# Fitting a helical minibinder to an HxlR family regulator

How can a small protein cover a surface where greasy and aromatic side chains lie among positively charged ones? Burying nonpolar groups is generally favorable, but taking water away from a charge is costly unless a polar partner replaces it. This is the problem posed by a mostly helical site on the target, a DNA-binding HxlR family transcriptional regulator from the Rhizobium/Agrobacterium group.

Target sequence: MRYAVKNDQTKIEADSLEGASALLGGRWKFVILWHLLAGPLRFAELRRCMPLAAPKNLLRQLHDLERRGLVMREASTKPDVWVEYSISPIGRTLEPILLALEYWSERYDTHCADPVDRRRAVGK

The starting binder, with 66 residues and two helices: SSFIEELEILKGELESAYEDTKDMYREAKREGDEAEVEYDSEGISKLENGLKAIRKILRQMREAAQ

Backbone model:
């Protein structure tokens, strides 16, 4: 993966579940849910976390997750119009799945057969 | 494809990863690689929890479809 990296948190942006999503045919739903485990995000913030997802596709996946009750969408007109997405209580029940997927994606992405390579332990 | 189908695909991949991780854990133990043992042990736990959750959710969704 080529990542458009902010200097401060590359392990969050570059090494998230994007590799696993590519293996699942570009199904971004699990990656979206993973990022929302840490708290609500606006669409622009989620885009920065998921540079491989086309914006129209990302928005479509968010709306599908909202229709399924896994993501909540809050719109505000105060002070400005903005939208925030958060994981729902039902969506949070998927957390063990997302942690398993993150572990697997890290191991697969590193090509690490070498026992001394410990980047996997950091969640890079 | 439906979300159920996405979960089925993920379940299969995680089941394979689970078996592979157990093999790596056993090999790491034979080699005395303590860091790898710890990493694989944590992975086994995460994979077991994820698979348990996927199976539960799939069961619930299939029962709701009856």
């Amino acid at each position: 993966m080529r990542y458009a990296v902010k200097n401060d948190q590359t392990k969050i942006e570059a090494d998230s579940l994007e590799g696993a999503s590519a293996l699942l045919g570009g199904r971004w739903k699990f990656v979206i849910l993973w990022h929302l485990l840490a708290g609500p995000l606006r669409f622009a913030e989620l885009r920065r976390c998921m540079p491989l997802a086309a914006p129209k596709n990302l928005l479509r996946q968010l709306h599908d997750l909202e229709r399924r009750g896994l993501v909540m969408r809050e719109a505000s007109t105060k002070p400005d119009v903005w939208v925030e997405y958060s994981i729902s209580p039902i969506g949070r029940t998927l957390e063990p799945i997302l942690l398993a997927l993150e572990y697997w994606s890290e191991r697969y992405d590193t090509h690490c057969a070498d026992p001394v390579d410990r980047r996997r332990a950091v969640g890079k | 494809s439906s979300f159920i189908e996405e979960l089925e695909i993920l379940k299969g991949e995680l089941e394979s990863a689970y078996e592979d991780t157990k093999d790596m854990y056993r090999e790491a133990k034979r080699e005395g690689d303590e860091a790898e043992v710890e990493y694989d042990s944590e992975g086994i736990s995460k994979l077991e929890n994820g698979l348990k959750a996927i199976r539960k959710i799939l069961r619930q969704m299939r029962e709701a479809a009856q």

All structures and binding outcomes described here are computed rather than measured in a laboratory.

## Asp40Phe

Q: What does Asp40Phe do to the predicted strength of the complex?

A: It weakens it relative to the starting design. Asp40, on the binder's second helix, forms a salt bridge with target Arg107, whereas phenylalanine rests against target Val122. The binder shifts and its Asp20 gains a hydrogen bond to target Tyr108, but its Glu36 and Tyr39 both let go of target Arg107. Leaving that arginine without either acidic partner probably explains the loss, and the mutation is dropped.

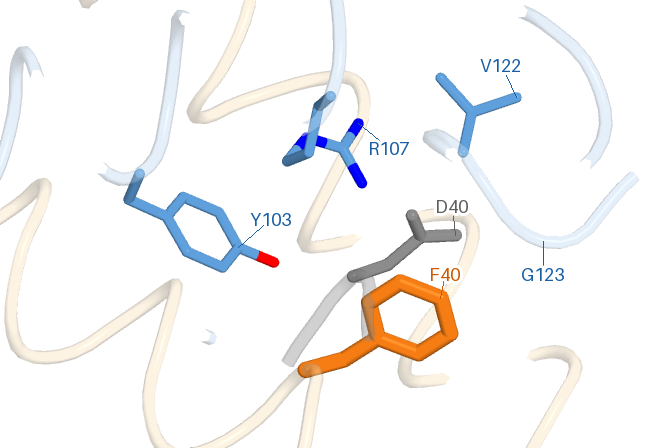
Asp40Phe, with the old side chain gray, the new one orange, and target Tyr103, Arg107, Val122 and Gly123 blue. In every panel, a dashed line is a polar contact in that particular model; the text follows the consensus of the predictions, so the two can differ.

## Glu38Gln

Q: Is the binder predicted to bind better with Glu38Gln?

A: No, about the same. Neither the acid nor the amide keeps a steady hold on the target from this second-helix position, so its charge seems to matter little. Glu38 stays.

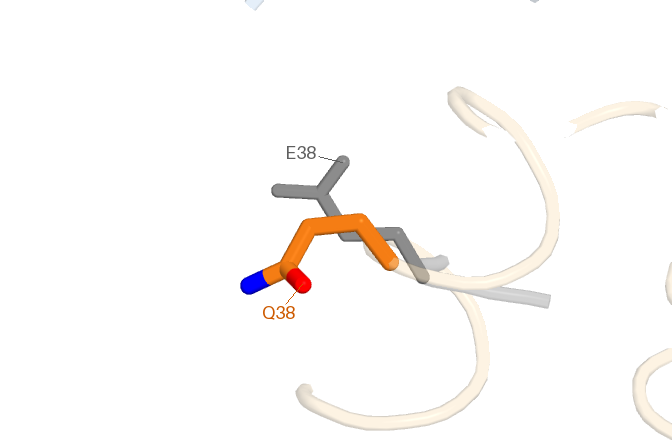
Glu38Gln, with no target residue near enough to draw.

## Ala17Gly

Q: Would one expect Ala17Gly to bind less well than the best design so far?

A: No, comparable binding is expected. Ala17, on the binder's first helix, sets its methyl group against target Trp104, which glycine only grazes. Binder Glu6 gains packing with target Lys29, while binder Leu10 loses target Leu101. These small changes may offset one another, and alanine remains.

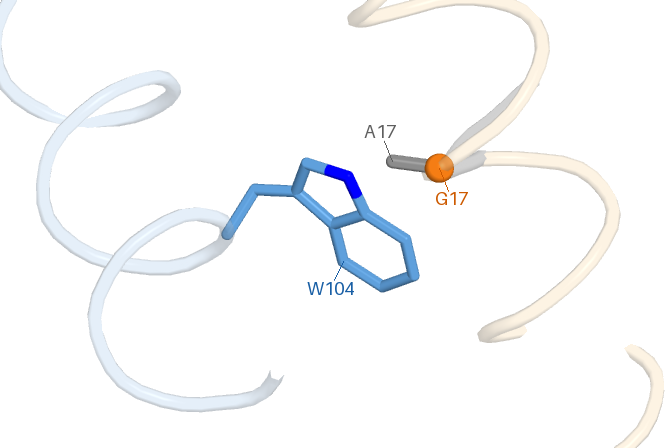
Ala17Gly beside target Trp104, with the old binder overlaid on the new pose.

## Phe3Met + Ala17Arg + Glu36Arg

Q: Following Phe3Met + Ala17Arg + Glu36Arg, how does predicted binding compare with the best design so far?

A: It is far worse. Beforehand, binder Phe3 nestles among target Lys29, Phe30, Arg68 and Leu70, binder Ala17 meets target Trp104, and binder Glu36 pairs with target Arg107. The variant cannot be placed reliably, so its contacts are unknown. Losing a ring and adding positive charge near an arginine could both hurt, but no single mutation can be blamed. None is kept.

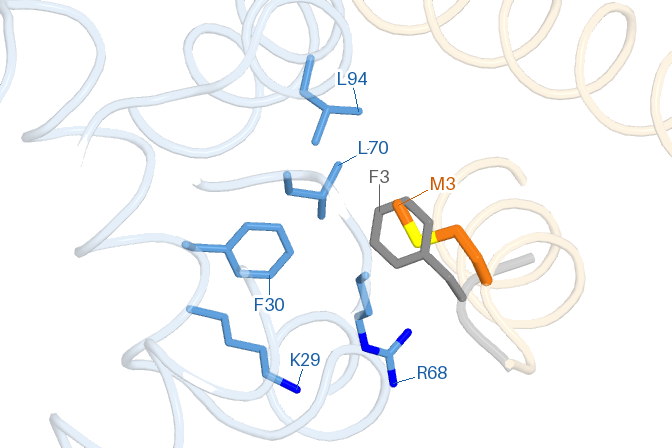
The Phe3Met mutation, with target Lys29, Phe30, Arg68, Leu70 and Leu94.

## Ser2Tyr

Q: What does Ser2Tyr do to the modelled strength of the complex?

A: It weakens it. In the loop at the binder's beginning, serine and tyrosine alike only brush target Arg68. The contacts do not explain the decline, and Ser2 stays.

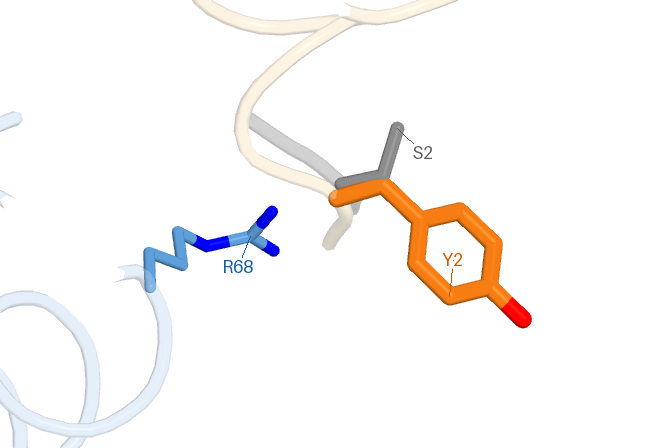
Ser2Tyr near target Arg68.

## Glu6Trp

Q: Does Glu6Trp give better predicted binding?

A: No, worse. Binder Glu6, on the first helix, lies against target Arg27 and Phe30 and forms a salt bridge with target Lys29. Tryptophan instead contacts target Leu23 and Leu24, hydrogen bonding to the former's backbone. The binder moves, separating its Phe3 from target Arg68 and its Leu10 from target Phe30. A bulky neutral ring seems a poor substitute for an acid beside this basic patch, and it is discarded.

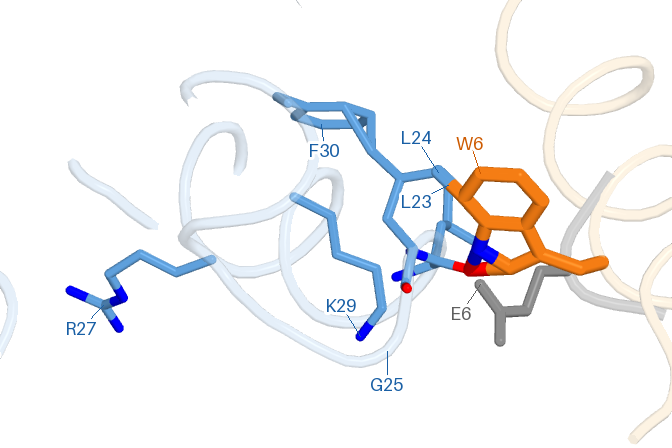
Glu6Trp among target Leu23, Leu24, Gly25, Arg27, Lys29 and Phe30.

## Ser1Gly

Q: Is the Ser1Gly variant predicted to bind less well than the best design so far?

A: No, similar binding is predicted. The binder's first residue has no lasting target contact in either form. The pose changes and binder Glu6 gains packing against target Lys29, without evident benefit. Serine is retained.

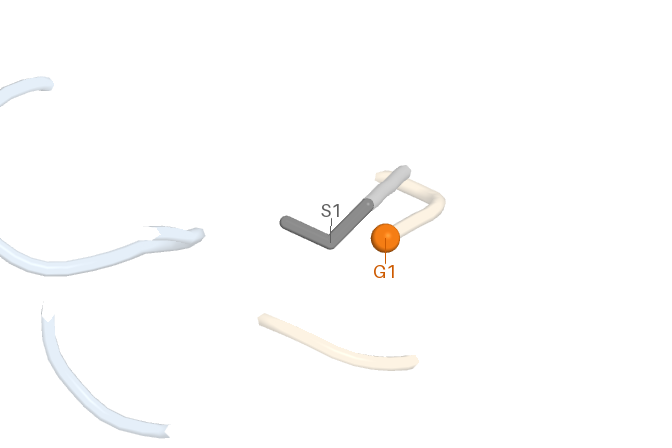
Ser1Gly, with the old binder overlaid on the new pose and no target residue close enough to show.

## Glu6Thr + Glu36Gly + Leu47Tyr

Q: After Glu6Thr + Glu36Gly + Leu47Tyr, how does the binder compare with the best design so far?

A: It is predicted to bind worse. Threonine and glycine hold nothing steadily, giving up the glutamates' salt bridges to target Lys29 and Arg107. On the second helix, binder Tyr47 keeps leucine's contact with target Tyr103 and also reaches target Trp104, which binder Ala17 loses as the pose shifts. The missing charge pairs are a plausible cause, though the effects cannot be separated. All three mutations are dropped.

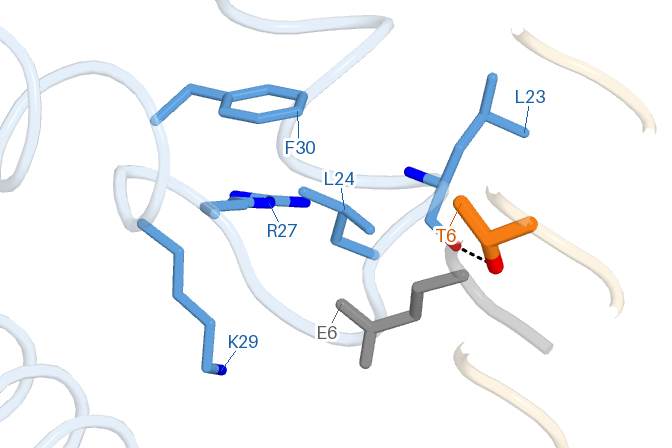
The Glu6Thr mutation, with target Leu23, Leu24, Arg27, Lys29 and Phe30.

## Phe3Leu

Q: How does Phe3Leu affect the computed strength of the complex?

A: It weakens it. Near the start of the first helix, phenylalanine touches target Lys29, Phe30, Arg68 and Leu70. Leucine merely skims that arginine, and the binder shifts. Being hydrophobic is apparently not enough here: a broad, flat ring probably spans these neighbors better. Phe3 stays.

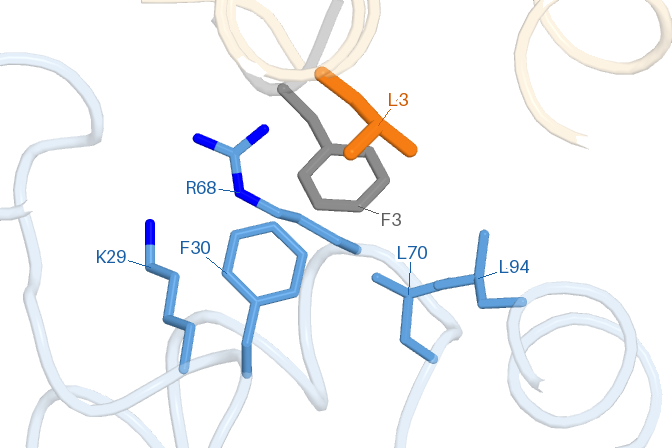
Phe3Leu among target Lys29, Phe30, Arg68, Leu70 and Leu94.

## Ile54Ala

Q: Is the binder expected to bind better with Ile54Ala?

A: Yes, better. This second-helix position touches target Ile97 with either side chain, but with alanine, binder Leu7 on the first helix reaches the same residue. Trimming the branched isoleucine may let both helices settle around target Ile97. This variant becomes the best design so far.

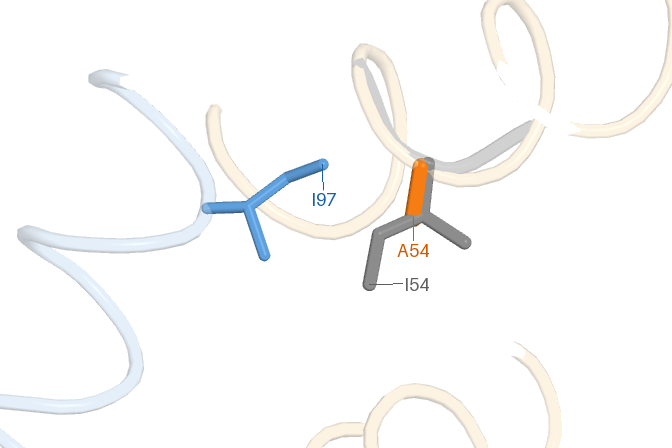
Ile54Ala beside target Ile97.

## Glu6Asp

Q: Would one expect Glu6Asp to bind less well than the best design so far?

A: No, comparable binding is expected. The shorter acid gives up packing against target Lys29 but keeps that salt bridge, adds another to target Arg27, and still touches target Phe30. The backbone of binder Ser1 hydrogen bonds to target Lys29, and binder Ile9 meets target Arg27. The additions bring no clear gain, perhaps because water competes for the polar groups. Glu6 is retained at this step.

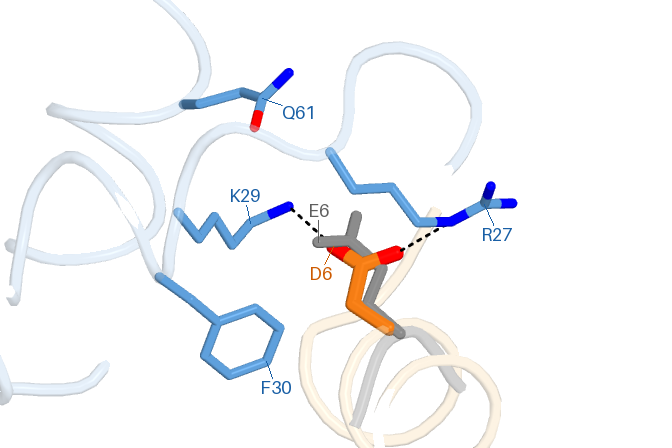
Glu6Asp with target Arg27, Lys29, Phe30 and Gln61.

## Glu6Asp + Ala54Ile + Ala65Gln

Q: Following Glu6Asp + Ala54Ile + Ala65Gln, how does modelled binding compare with the best design so far?

A: It is worse. Binder Asp6 again pairs with target Arg27 and Lys29, while position 65, near the binder's end, has no steady partner before or after. The restored isoleucine touches target Ile97 as alanine does, but binder Leu7 loses that contact. This mirrors Ile54Ala and makes the reversal the likeliest cause. The combination is set aside.

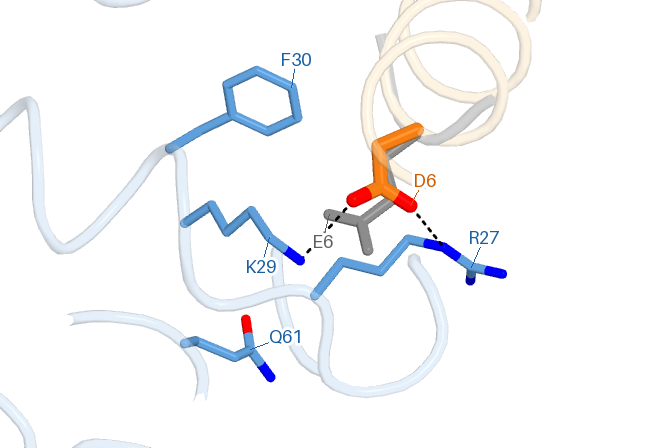
The Glu6Asp portion of this variant, with target Arg27, Lys29, Phe30 and Gln61.

## Glu6Asp + Ala17Gly + Asp20Val

Q: What does Glu6Asp + Ala17Gly + Asp20Val do to the predicted strength of the complex?

A: It strengthens it. On the first helix, Asp20 has no stable target contact, but valine leans on target Trp104, which binder Gly17 now scarcely reaches. Binder Asp6 bridges to target Arg27 and Lys29. Elsewhere, binder Ile9 gains target Arg27, binder Leu10 gains target Leu24 and Ile97, and binder Glu13 loses target Leu24.

Glu6Asp and Ala17Gly each change little alone, which suggests a benefit from nonpolar valine covering the indole ring. However, Asp20Val is not tested alone, and glycine might make room for it. All three mutations join Ile54Ala in the best design so far.

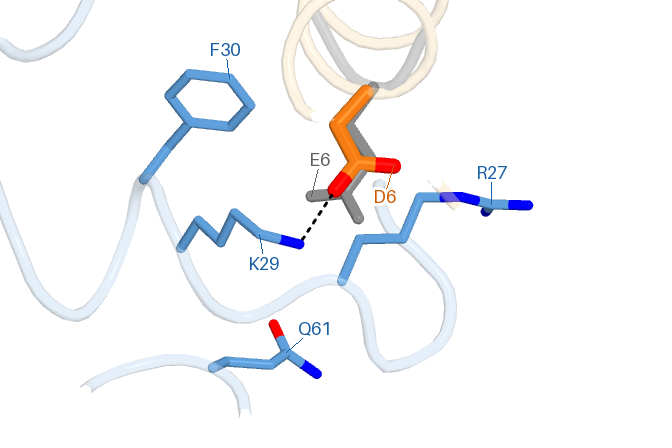
Glu6Asp within this combination, beside target Arg27, Lys29, Phe30 and Gln61.

## Leu47Val

Q: Does Leu47Val improve computed binding?

A: No, it makes it worse. Both side chains contact target Tyr103, and binder Asp40 even gains a hydrogen bond to that tyrosine. The shorter valine may cover the ring less well, but the contacts alone do not account for the result. Leu47 stays.

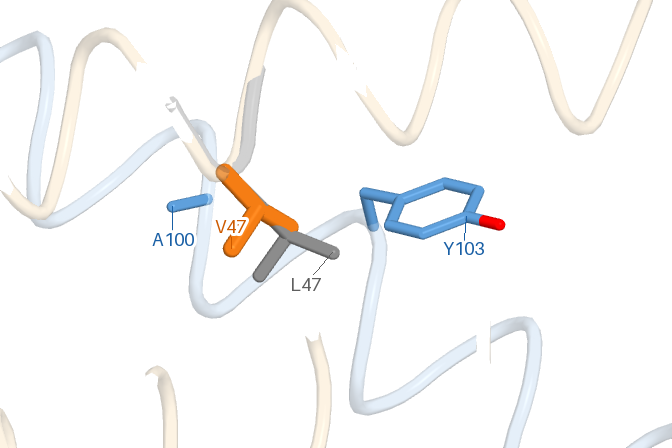
Leu47Val near target Ala100 and Tyr103, with the old binder overlaid on the new pose.

## Met24Asp + Glu36Asp + Asp40Phe

Q: Is the Met24Asp + Glu36Asp + Asp40Phe variant expected to bind less well than the best design so far?

A: No, comparable binding is expected. Binder positions 36 and 40 lose their salt bridges to target Arg107, although Phe40 lies against it. On the first helix, position 24 trades packing with target Arg107 and His111 for a salt bridge to that arginine, and binder Thr21 adds a hydrogen bond to it. The relocated acid may explain why Asp40Phe is tolerated here but not alone. The variant is not adopted.

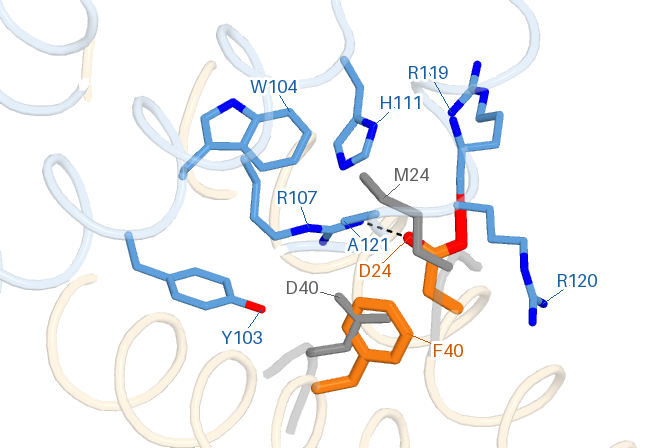
Met24Asp and Asp40Phe, with target residues including Tyr103, Trp104, Arg107 and His111.

## Met24Asp + Tyr25Phe + Ala53Thr

Q: With Met24Asp + Tyr25Phe + Ala53Thr, how does the binder compare with the best design so far?

A: It is predicted to bind comparably. Where methionine offers only packing, binder Asp24 forms salt bridges with target Arg107 and Arg119 and a hydrogen bond with target His111, which binder Val20 now touches too. Binder position 25 remains without a steady partner, and Thr53 keeps alanine's contacts with target Pro96 and Ile97. The cost of stripping water from the charges may cancel the new bonds. Nothing is carried forward.

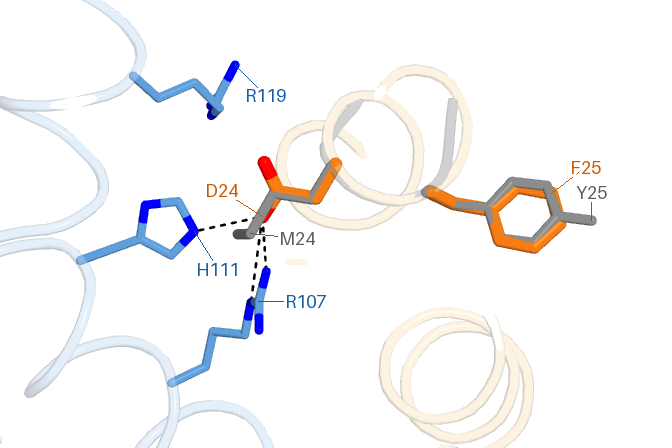
Met24Asp and Tyr25Phe with target Arg107, His111 and Arg119, the old binder overlaid on the new pose.

## Met24Asp + Asp40Phe + Gln60Ala

Q: What does Met24Asp + Asp40Phe + Gln60Ala do to the modelled strength of the complex?

A: Nothing notable. Target Arg107 loses its salt bridges with binder Glu36 and Asp40, but gains one with binder Asp24 and a hydrogen bond with binder Thr21. Binder Phe40 rests on that arginine and, like binder Tyr39, reaches target Tyr3. Position 60 on the second helix holds nothing in either form. Again, one acid appears to stand in for others, and the best design so far is unchanged.

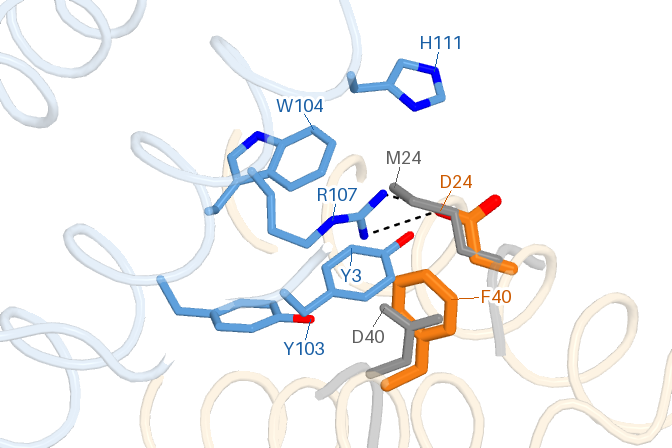
Met24Asp and Asp40Phe with target Tyr3, Tyr103, Trp104, Arg107 and His111.

## The resulting design

The best design overall carries Glu6Asp + Ala17Gly + Asp20Val + Ile54Ala. It is predicted to bind far better than the starting design, and its interface is modelled with confidence.

Final sequence: SSFIEDLEILKGELESGYEVTKDMYREAKREGDEAEVEYDSEGISKLENGLKAARKILRQMREAAQ

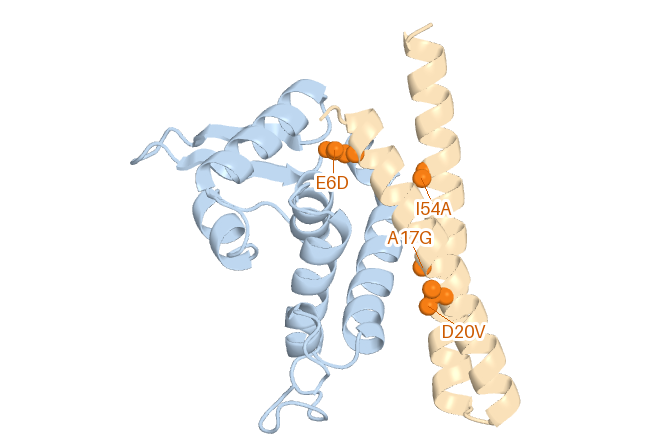
The whole final complex, with the target pale blue, the binder pale orange, and side chains that differ from the start as orange spheres.

## What this target wants from a binder

The predictions favor a nonpolar strip with acids near both ends. Binder Phe3 sits among target Phe30, Leu65, Arg68, Leu70 and Leu94, where its ring is preferred to leucine. Binder Leu7, Leu10, Ala53 and Ala54 surround target Ile97, flanked by binder Leu14 and Ile57, with a small side chain favored at 54. Leucine does better than valine at binder position 47 against target Tyr103, and binder Val20, introduced alongside Gly17 and Asp6, covers target Trp104.

At one end, either acid at binder position 6 suits target Arg27 and Lys29. At the other, target Arg107 appears to need an acidic partner, supplied by binder Glu36 and Asp40 or alternatively by Asp24. The predictions argue against leaving these basic patches unpaired, shrinking binder positions 3 or 47, or adding bulk at 2, 6 or 54. Extra salt bridges beyond these bring no clear predicted gain.